An exposed strand edge beside a greasy patch posed a double problem: a binder had to satisfy a row of backbone hydrogen-bonding groups while fitting its side chains against a nonpolar surface rimmed with charges. The site belonged to a thiamine-binding protein domain-containing protein from Janibacter. Every structure and binding effect described here was computed, and none was measured.

Target sequence: MLLAFSIAPSSPDAEGSYAEAVAAALRVVRDSGLPHDLGSMFTTIEGEWDEVMAVVKGCVDAMEPYGDRVGLVMKADIRAGRTGQMAAKIERVQGLLSQE

Starting minibinder, 93 residues: SRMERNFDIANKIAAKVLRIPEASPDPDDRITLDIVQTNESLTIVVRMRAERMKEAADIKGAAVAAVKEDGDPDRTLTIDIDFETNTITITIN

The two are predicted to dock like this:
Amino acid sequence: MLLAFSIAPSSPDAEGSYAEAVAAALRVVRDSGLPHDLGSMFTTIEGEWDEVMAVVKGCVDAMEPYGDRVGLVMKADIRAGRTGQMAAKIERVQGLLSQE
Amino acid sequence: SRMERNFDIANKIAAKVLRIPEASPDPDDRITLDIVQTNESLTIVVRMRAERMKEAADIKGAAVAAVKEDGDPDRTLTIDIDFETNTITITIN
């Protein structure tokens, strides 16, 4: 499945800290090993829901040293099951579906 | 933190939504899930095909259950189901 998200600190005190916080989160995405696109407005990652949400959670955690206030916007486009996508990761039944 | 708890609530609701399309043979049957989260609030917007809006009760049930499991008595939960736009809007303080 495909998830687009945008994450940023909502702390009022750090424009420089803002860039460092965002960079820390994007590093989590890069190091996840999941297919991704670091777009200008949204970061897109592809994977099973549990894998994708673990990366987003890691991004939230990575921003904590830069302030305890975070804004998160997520958008998922969930398509009805195709057996081909399920067959790719069939040993993870809870990974359900998802991909084209 | 409240941010982490909001994230956990969002994940529980989303897990219910993710299971809805499993039974559909239609390749154009898609569900859009939009989540906006801050430290103070969580908004989840689910948009589906009109024929899937019968699933709205299950999504509402998941939202109620997630807020109950969170256990904070100061939480407010608002659920709006709009059959004109086929949209479920869940707002959690």

In the starting model, I31, L33, I35 and Q37 in the binder's first strand made backbone hydrogen bonds with target I78, A76, M74 and L72, respectively. The binder's first helix lay alongside, setting F7 against target M53, V56, K57 and L72, and gathering N11, A14 and L18 around target W49. Each round mutated the running best binder, initially this design.

In round 1, it seemed that I31M was unfavorable to predicted binding. Isoleucine had rested against target I78 at one end of the paired strands, and with methionine the binder could not be placed reliably. A branched, strand-favoring side chain may have suited this spot better than a long, flexible one.

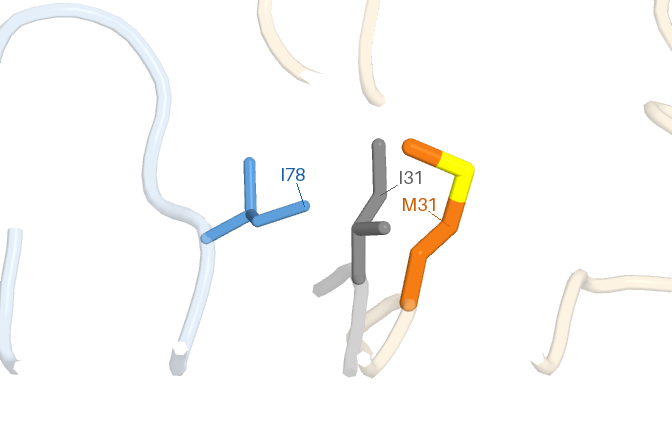
Binder I31M near target I78, with the old side chain gray, the new one orange and the target blue. Throughout, dashed lines are the polar contacts of just the one model drawn; the discussion ignores those that don't recur across predictions.

For the P21A variant of round 2, computed affinity held steady. This proline in the first helix had no consistent target contact, whereas alanine reached target I78. Binder M3 also gained target V60, while binder L18 lost target M1. The exchange brought no net advantage, and proline stayed.

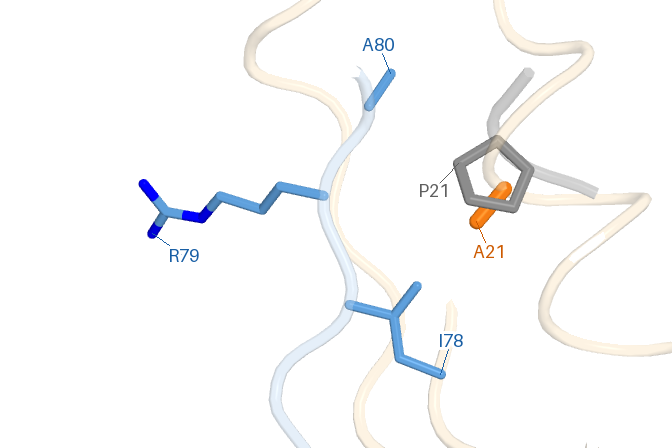
Binder P21A near target I78, R79 and A80.

Round 3 combined R30H and I35L, which presumably left the binder on par with the running best in modelled binding. In the loop before the strand, histidine stayed against target R79 and touched target D77, but lacked arginine's salt bridge to the latter. Leucine kept the backbone bond and packing with target M74 and added target L72. Elsewhere, binder M3 gained target V60 and binder E4 lost its salt bridge to target K57. Neither mutation was kept.

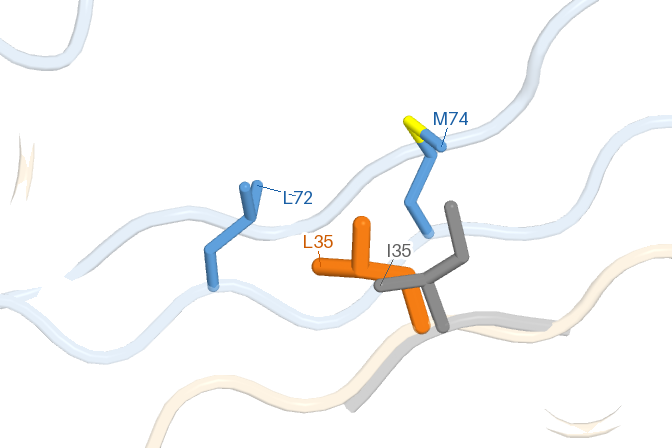
Binder I35L near target L72 and M74.

In the round 4 model, N11I with I31V appeared to leave the binder far worse at binding. No dependable placement emerged. Isoleucine could not supply a side-chain hydrogen bond to target W49 as asparagine could, and valine offered target I78 less surface. Either loss might have mattered, but the pairing did not separate them.

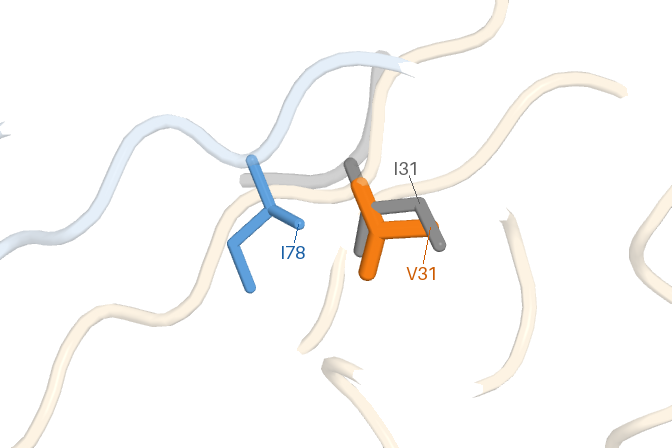
Binder I31V, overlaid on the earlier design's pose, near target I78.

It seemed in round 5 that R30M and I31N, placed together in the running best, were unfavorable to predicted binding. The bound arrangement became uncertain. Methionine removed the charge that had paired with target D77, and asparagine put a polar amide where a hydrocarbon had met target I78.

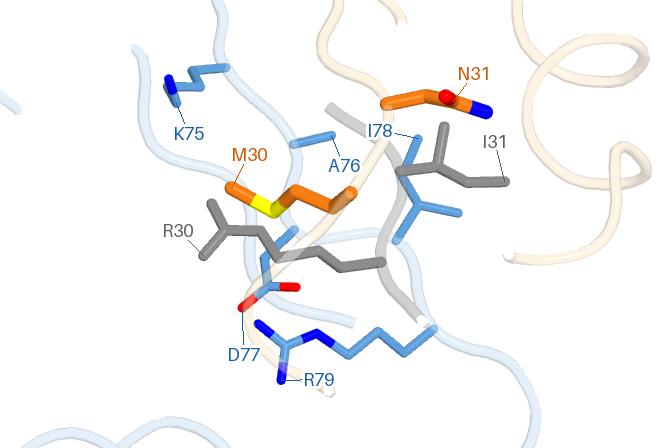
Binder R30M and I31N near target D77, I78 and R79.

For round 6's variant, N11V with I31F, predicted affinity declined. The model did not settle on a complex, so the new contacts were unknown. Valine lacked a polar side chain for target W49, and a phenyl ring might have been too bulky beside target I78, though neither effect was isolated.

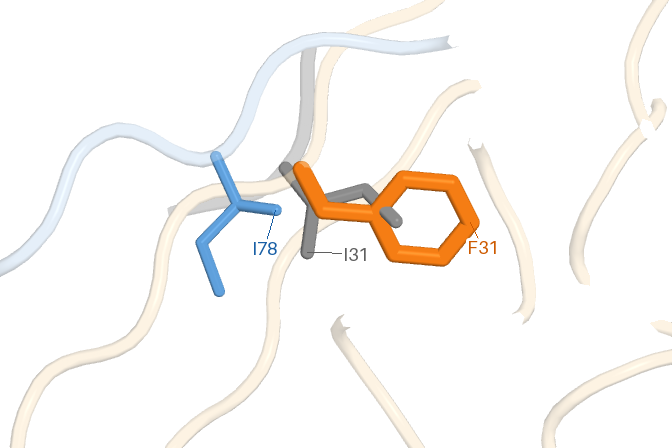
Binder I31F near target I78.

In terms of computed binding, N39I in round 7 presumably made the binder inferior to the running best. From the loop after the strand, asparagine had hydrogen-bonded to the backbone of target D68 and V70. An isoleucine side chain could not do that, which may explain why the variant had no well-defined position on the target.

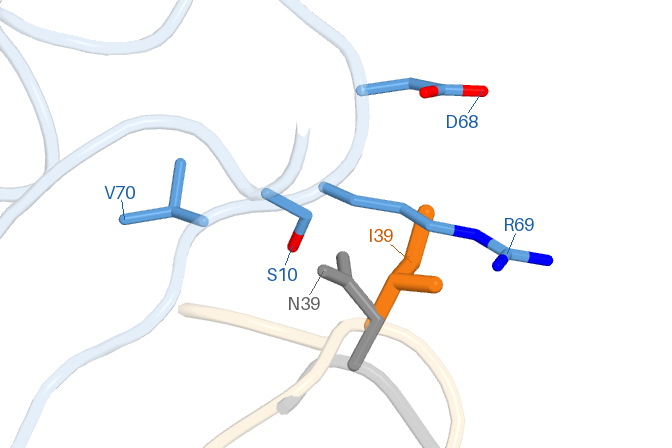
Binder N39I near target S10, D68, R69 and V70.

In the round 8 model, L33V appeared to leave the binder worse at binding. Leucine had lain against target A76 within the paired strands, and the valine variant could not be positioned with confidence. Valine generally suits strands, so its shorter reach was the more plausible fault.

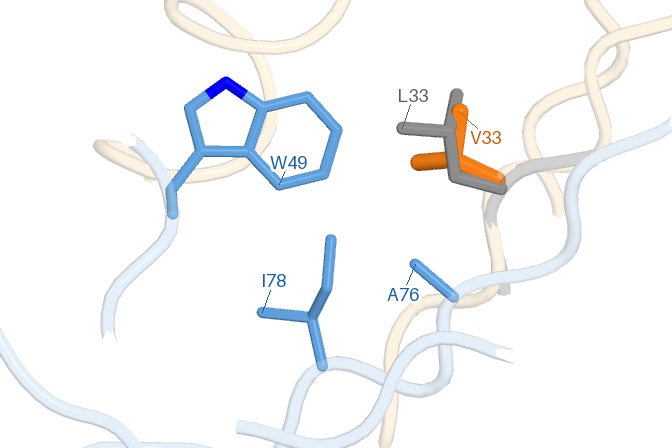
Binder L33V, overlaid on the earlier design's pose, near target W49, A76 and I78.

Round 9 placed R30D in the running best, and it seemed unfavorable to predicted binding. Arginine had formed a salt bridge with target D77 and leaned on target R79. Aspartate probably turned attraction to D77 into repulsion, although the complex was too uncertain to show this. The starting design remained the running best.

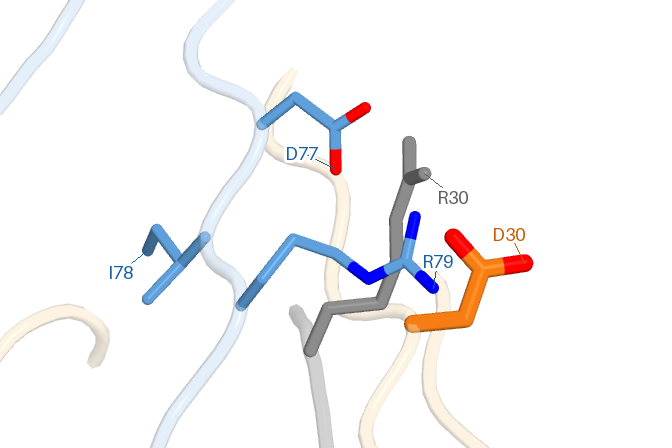
Binder R30D near target D77, I78 and R79.

For the A14G variant of round 10, computed affinity improved. Alanine had pressed against target W49, whereas glycine only grazed it. Binder N11 gained a backbone hydrogen bond with that tryptophan and binder M3 reached target V60, while binder E4 and L18 lost target K57 and M1, respectively. Glycine usually costs a helix some stability, but removing the methyl group may have let this helix seat better around W49. A14G was carried forward.

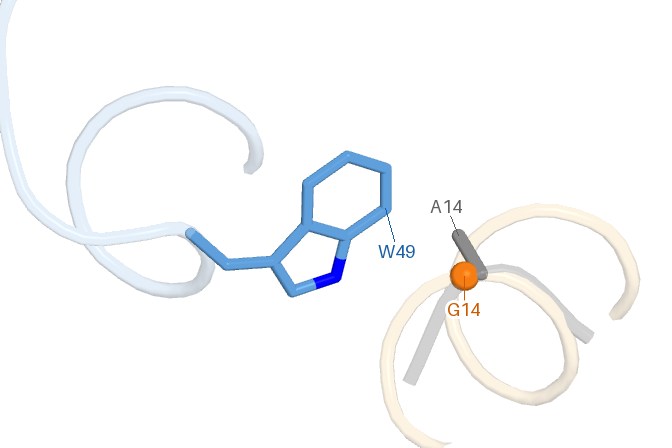
Binder A14G near target W49.

Round 11 paired R30E with L33V, presumably making the binder inferior to the running best in modelled binding. Glutamate gave up the salt bridge to target D77 and scarcely met target R79. Valine kept the backbone bond to target A76 but lost leucine's side-chain contacts with target W49, A76 and I78, and binder P21 also left I78. This agreed with the separate results for an acid at binder position 30 and valine at 33.

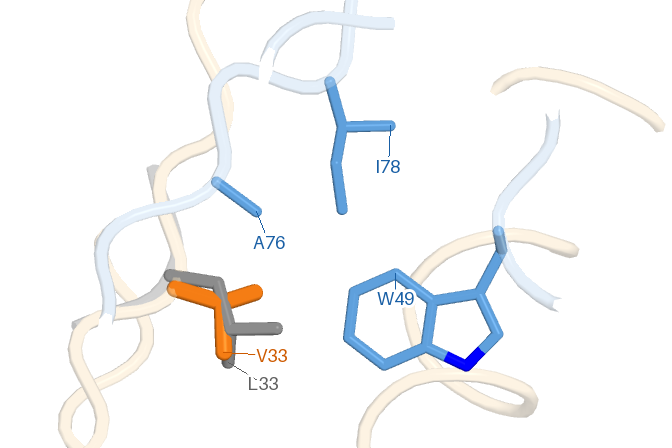
Binder L33V near target W49, A76 and I78.

In the round 12 model, L18A appeared to leave the binder better at binding. Alanine, a helical turn beyond binder G14, still touched target W49 as leucine had. The only new feature was binder E22 approaching the like-charged target E48, so the contacts did not explain the gain. Less crowding near the tryptophan was one possibility. L18A joined the running best.

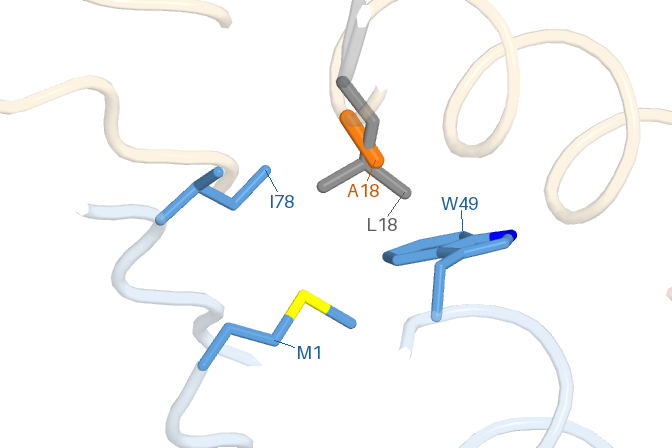
Binder L18A near target M1, W49 and I78.

Round 13 repeated P21A in this newer background, where it seemed inconsequential for predicted binding. Proline by now touched target I78 and A80. Alanine retained only I78, but binder A18 also reached that residue, perhaps compensating. Proline was again retained.

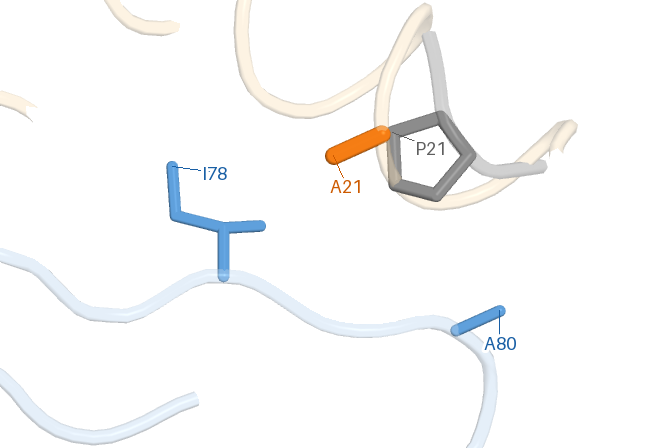
Binder P21A near target I78 and A80.

For the E22N variant of round 14, expected affinity held steady. Asparagine, late in the first helix, removed the negative charge near target E48 and made contact with target A80. Meanwhile, binder P21 came away from target I78 and A80. Any electrostatic relief may have been offset by that lost packing, and the mutation was set aside.

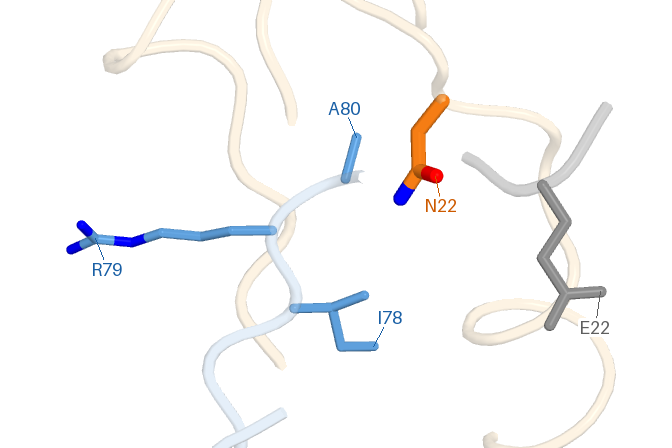
Binder E22N near target I78, R79 and A80, with the old binder overlaid on the new pose.

In terms of predicted binding, L33S in round 15 presumably made the binder inferior to the running best. Serine preserved the backbone bond to target A76 but lost leucine's contacts with target W49 and I78. Binder P21 lost its packing too, and new contacts from binder V17 to target I78 and binder P25 to target R82 did not make up the difference. As with valine, position 33 apparently needed more nonpolar reach.

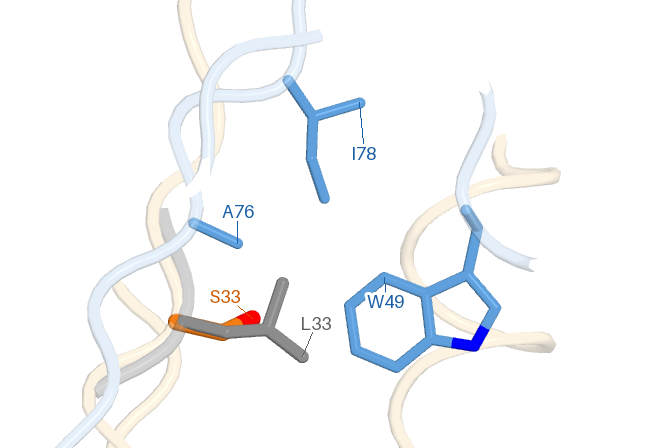
Binder L33S near target W49, A76 and I78.

In the round 16 model, Q37L appeared to leave the binder better at binding. Glutamine, at the far end of the strand, had held target L72 through a backbone hydrogen bond. Leucine kept that bond and added side-chain contact with the same residue, although binder M3 lost target V70. Covering more of the nonpolar surface was the likely benefit, and Q37L was carried forward.

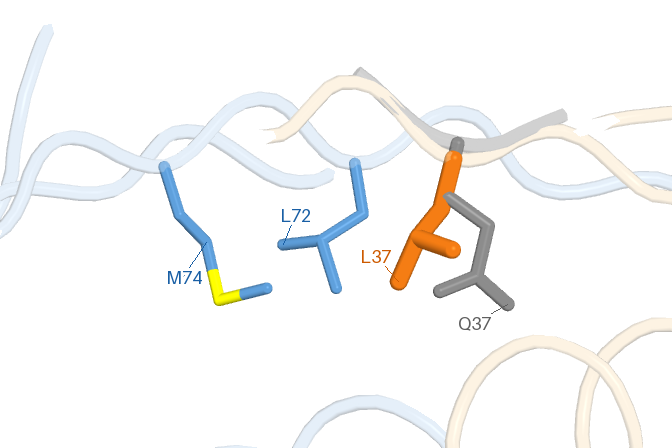
Binder Q37L near target L72 and M74.

It seemed in round 17 that R30M alone was inconsequential for computed binding. Arginine had paired with target D77 but also sat near the positive target residues R79 and K89. Methionine simply lay against R79, shedding attraction and repulsion together, which may have balanced out. It was not kept, but it suggested that I31N had been the costlier mutation in round 5.

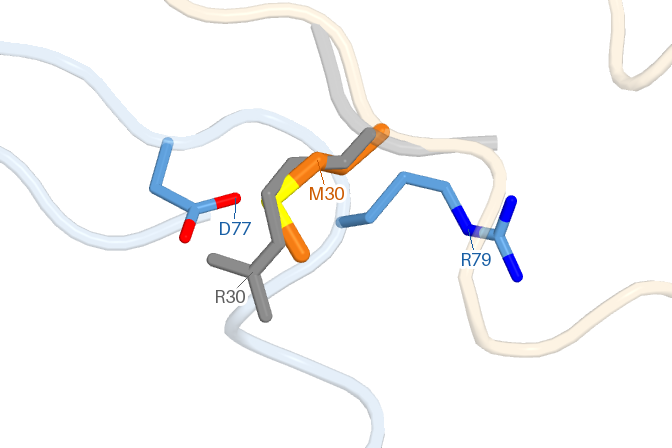
Binder R30M near target D77 and R79.

For round 18's variant, I35M with L37P, predicted affinity improved. Methionine retained the backbone bond and packing with target M74 and extended to target W49. Proline, having no amide hydrogen, gave up the backbone bond to target L72, but its ring met both L72 and M74. Binder F7 also gained M74, and binder M3 traded target L72 for V70. Binder L33 lost its packing with target A76, and binder N39 its bond to target D68. Fuller nonpolar coverage may have outweighed these losses, though neither mutation could be credited alone. Both were kept.

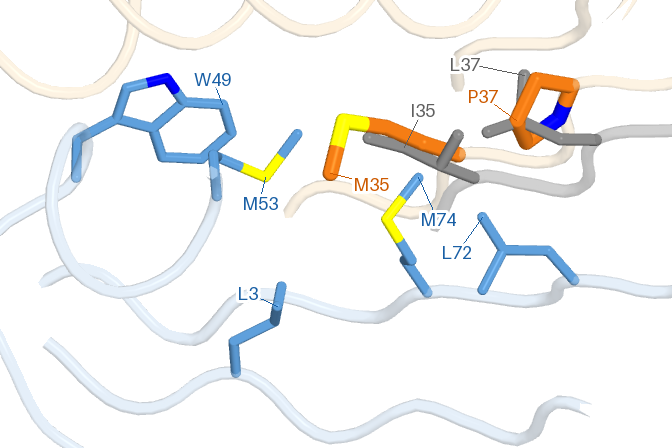
Binder I35M and L37P near target W49, M53, L72 and M74.

Round 19 combined A10M with M35R, presumably making the binder far inferior to the running best in modelled binding. In the helix, alanine had only brushed target W49, while methionine reached target M53 and M74. Arginine kept the backbone bond to M74 but lost the side-chain contacts with it and W49. The binder shifted, its F7 leaving target M74 and its P21 leaving target I78 and A80. A charge in the greasy patch, added bulk on the helix, or both could have been responsible. The pair was dropped.

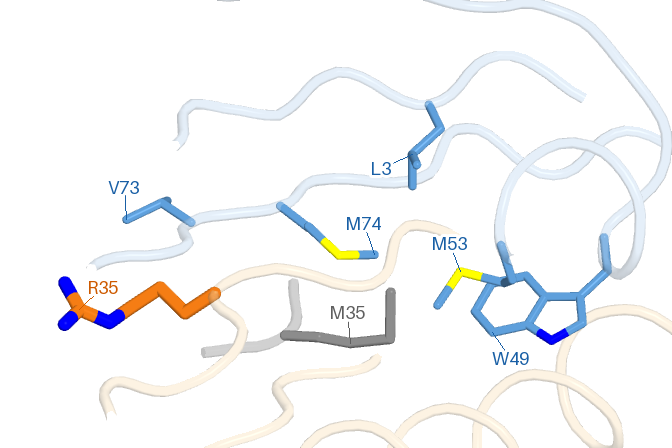
Binder M35R near target W49, M53, V73 and M74.

The best design overall came from round 18. Relative to the start it carried A14G, L18A, I35M and Q37P, and it was predicted to bind far better, with a confidently modelled interface.

Final sequence: SRMERNFDIANKIGAKVARIPEASPDPDDRITLDMVPTNESLTIVVRMRAERMKEAADIKGAAVAAVKEDGDPDRTLTIDIDFETNTITITIN

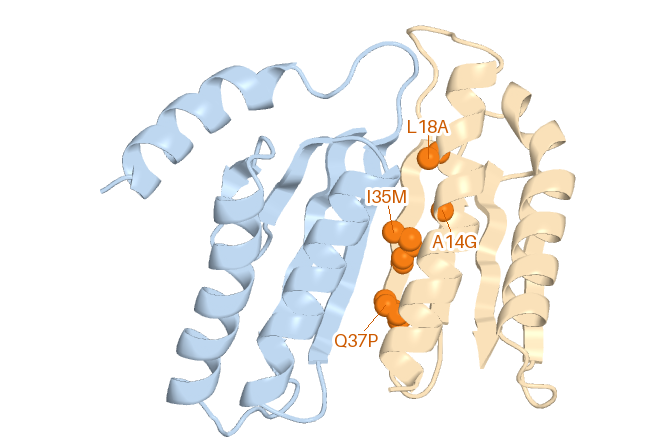
The final complex, with the target pale blue, the binder pale orange and side chains that differ from the start as orange spheres.

The predictions favored a binder strand whose positions 31, 33 and 35 paired with the backbone of target I78, A76 and M74. Its preferred side chains were nonpolar: isoleucine at 31, leucine at 33, and methionine at 35 together with proline at 37, where leucine had also helped. On the binder helix, M3 and F7 covered the nonpolar patch and N11 hydrogen-bonded to target W49, although none was tested alone, while small residues at 14 and 18 were favored beside that tryptophan. At the rim, binder E4, R30, D34 and E40 formed salt bridges with target K57, D77, K75 and R69, respectively, though position 30 tolerated a neutral residue. Binder positions 21 and 22 were indifferent to the mutations tried. The predictions argued against an acid at binder position 30, replacing I31, shortening L33, exchanging the polar N39 for isoleucine, or combining bulk at 10 with a charge at 35.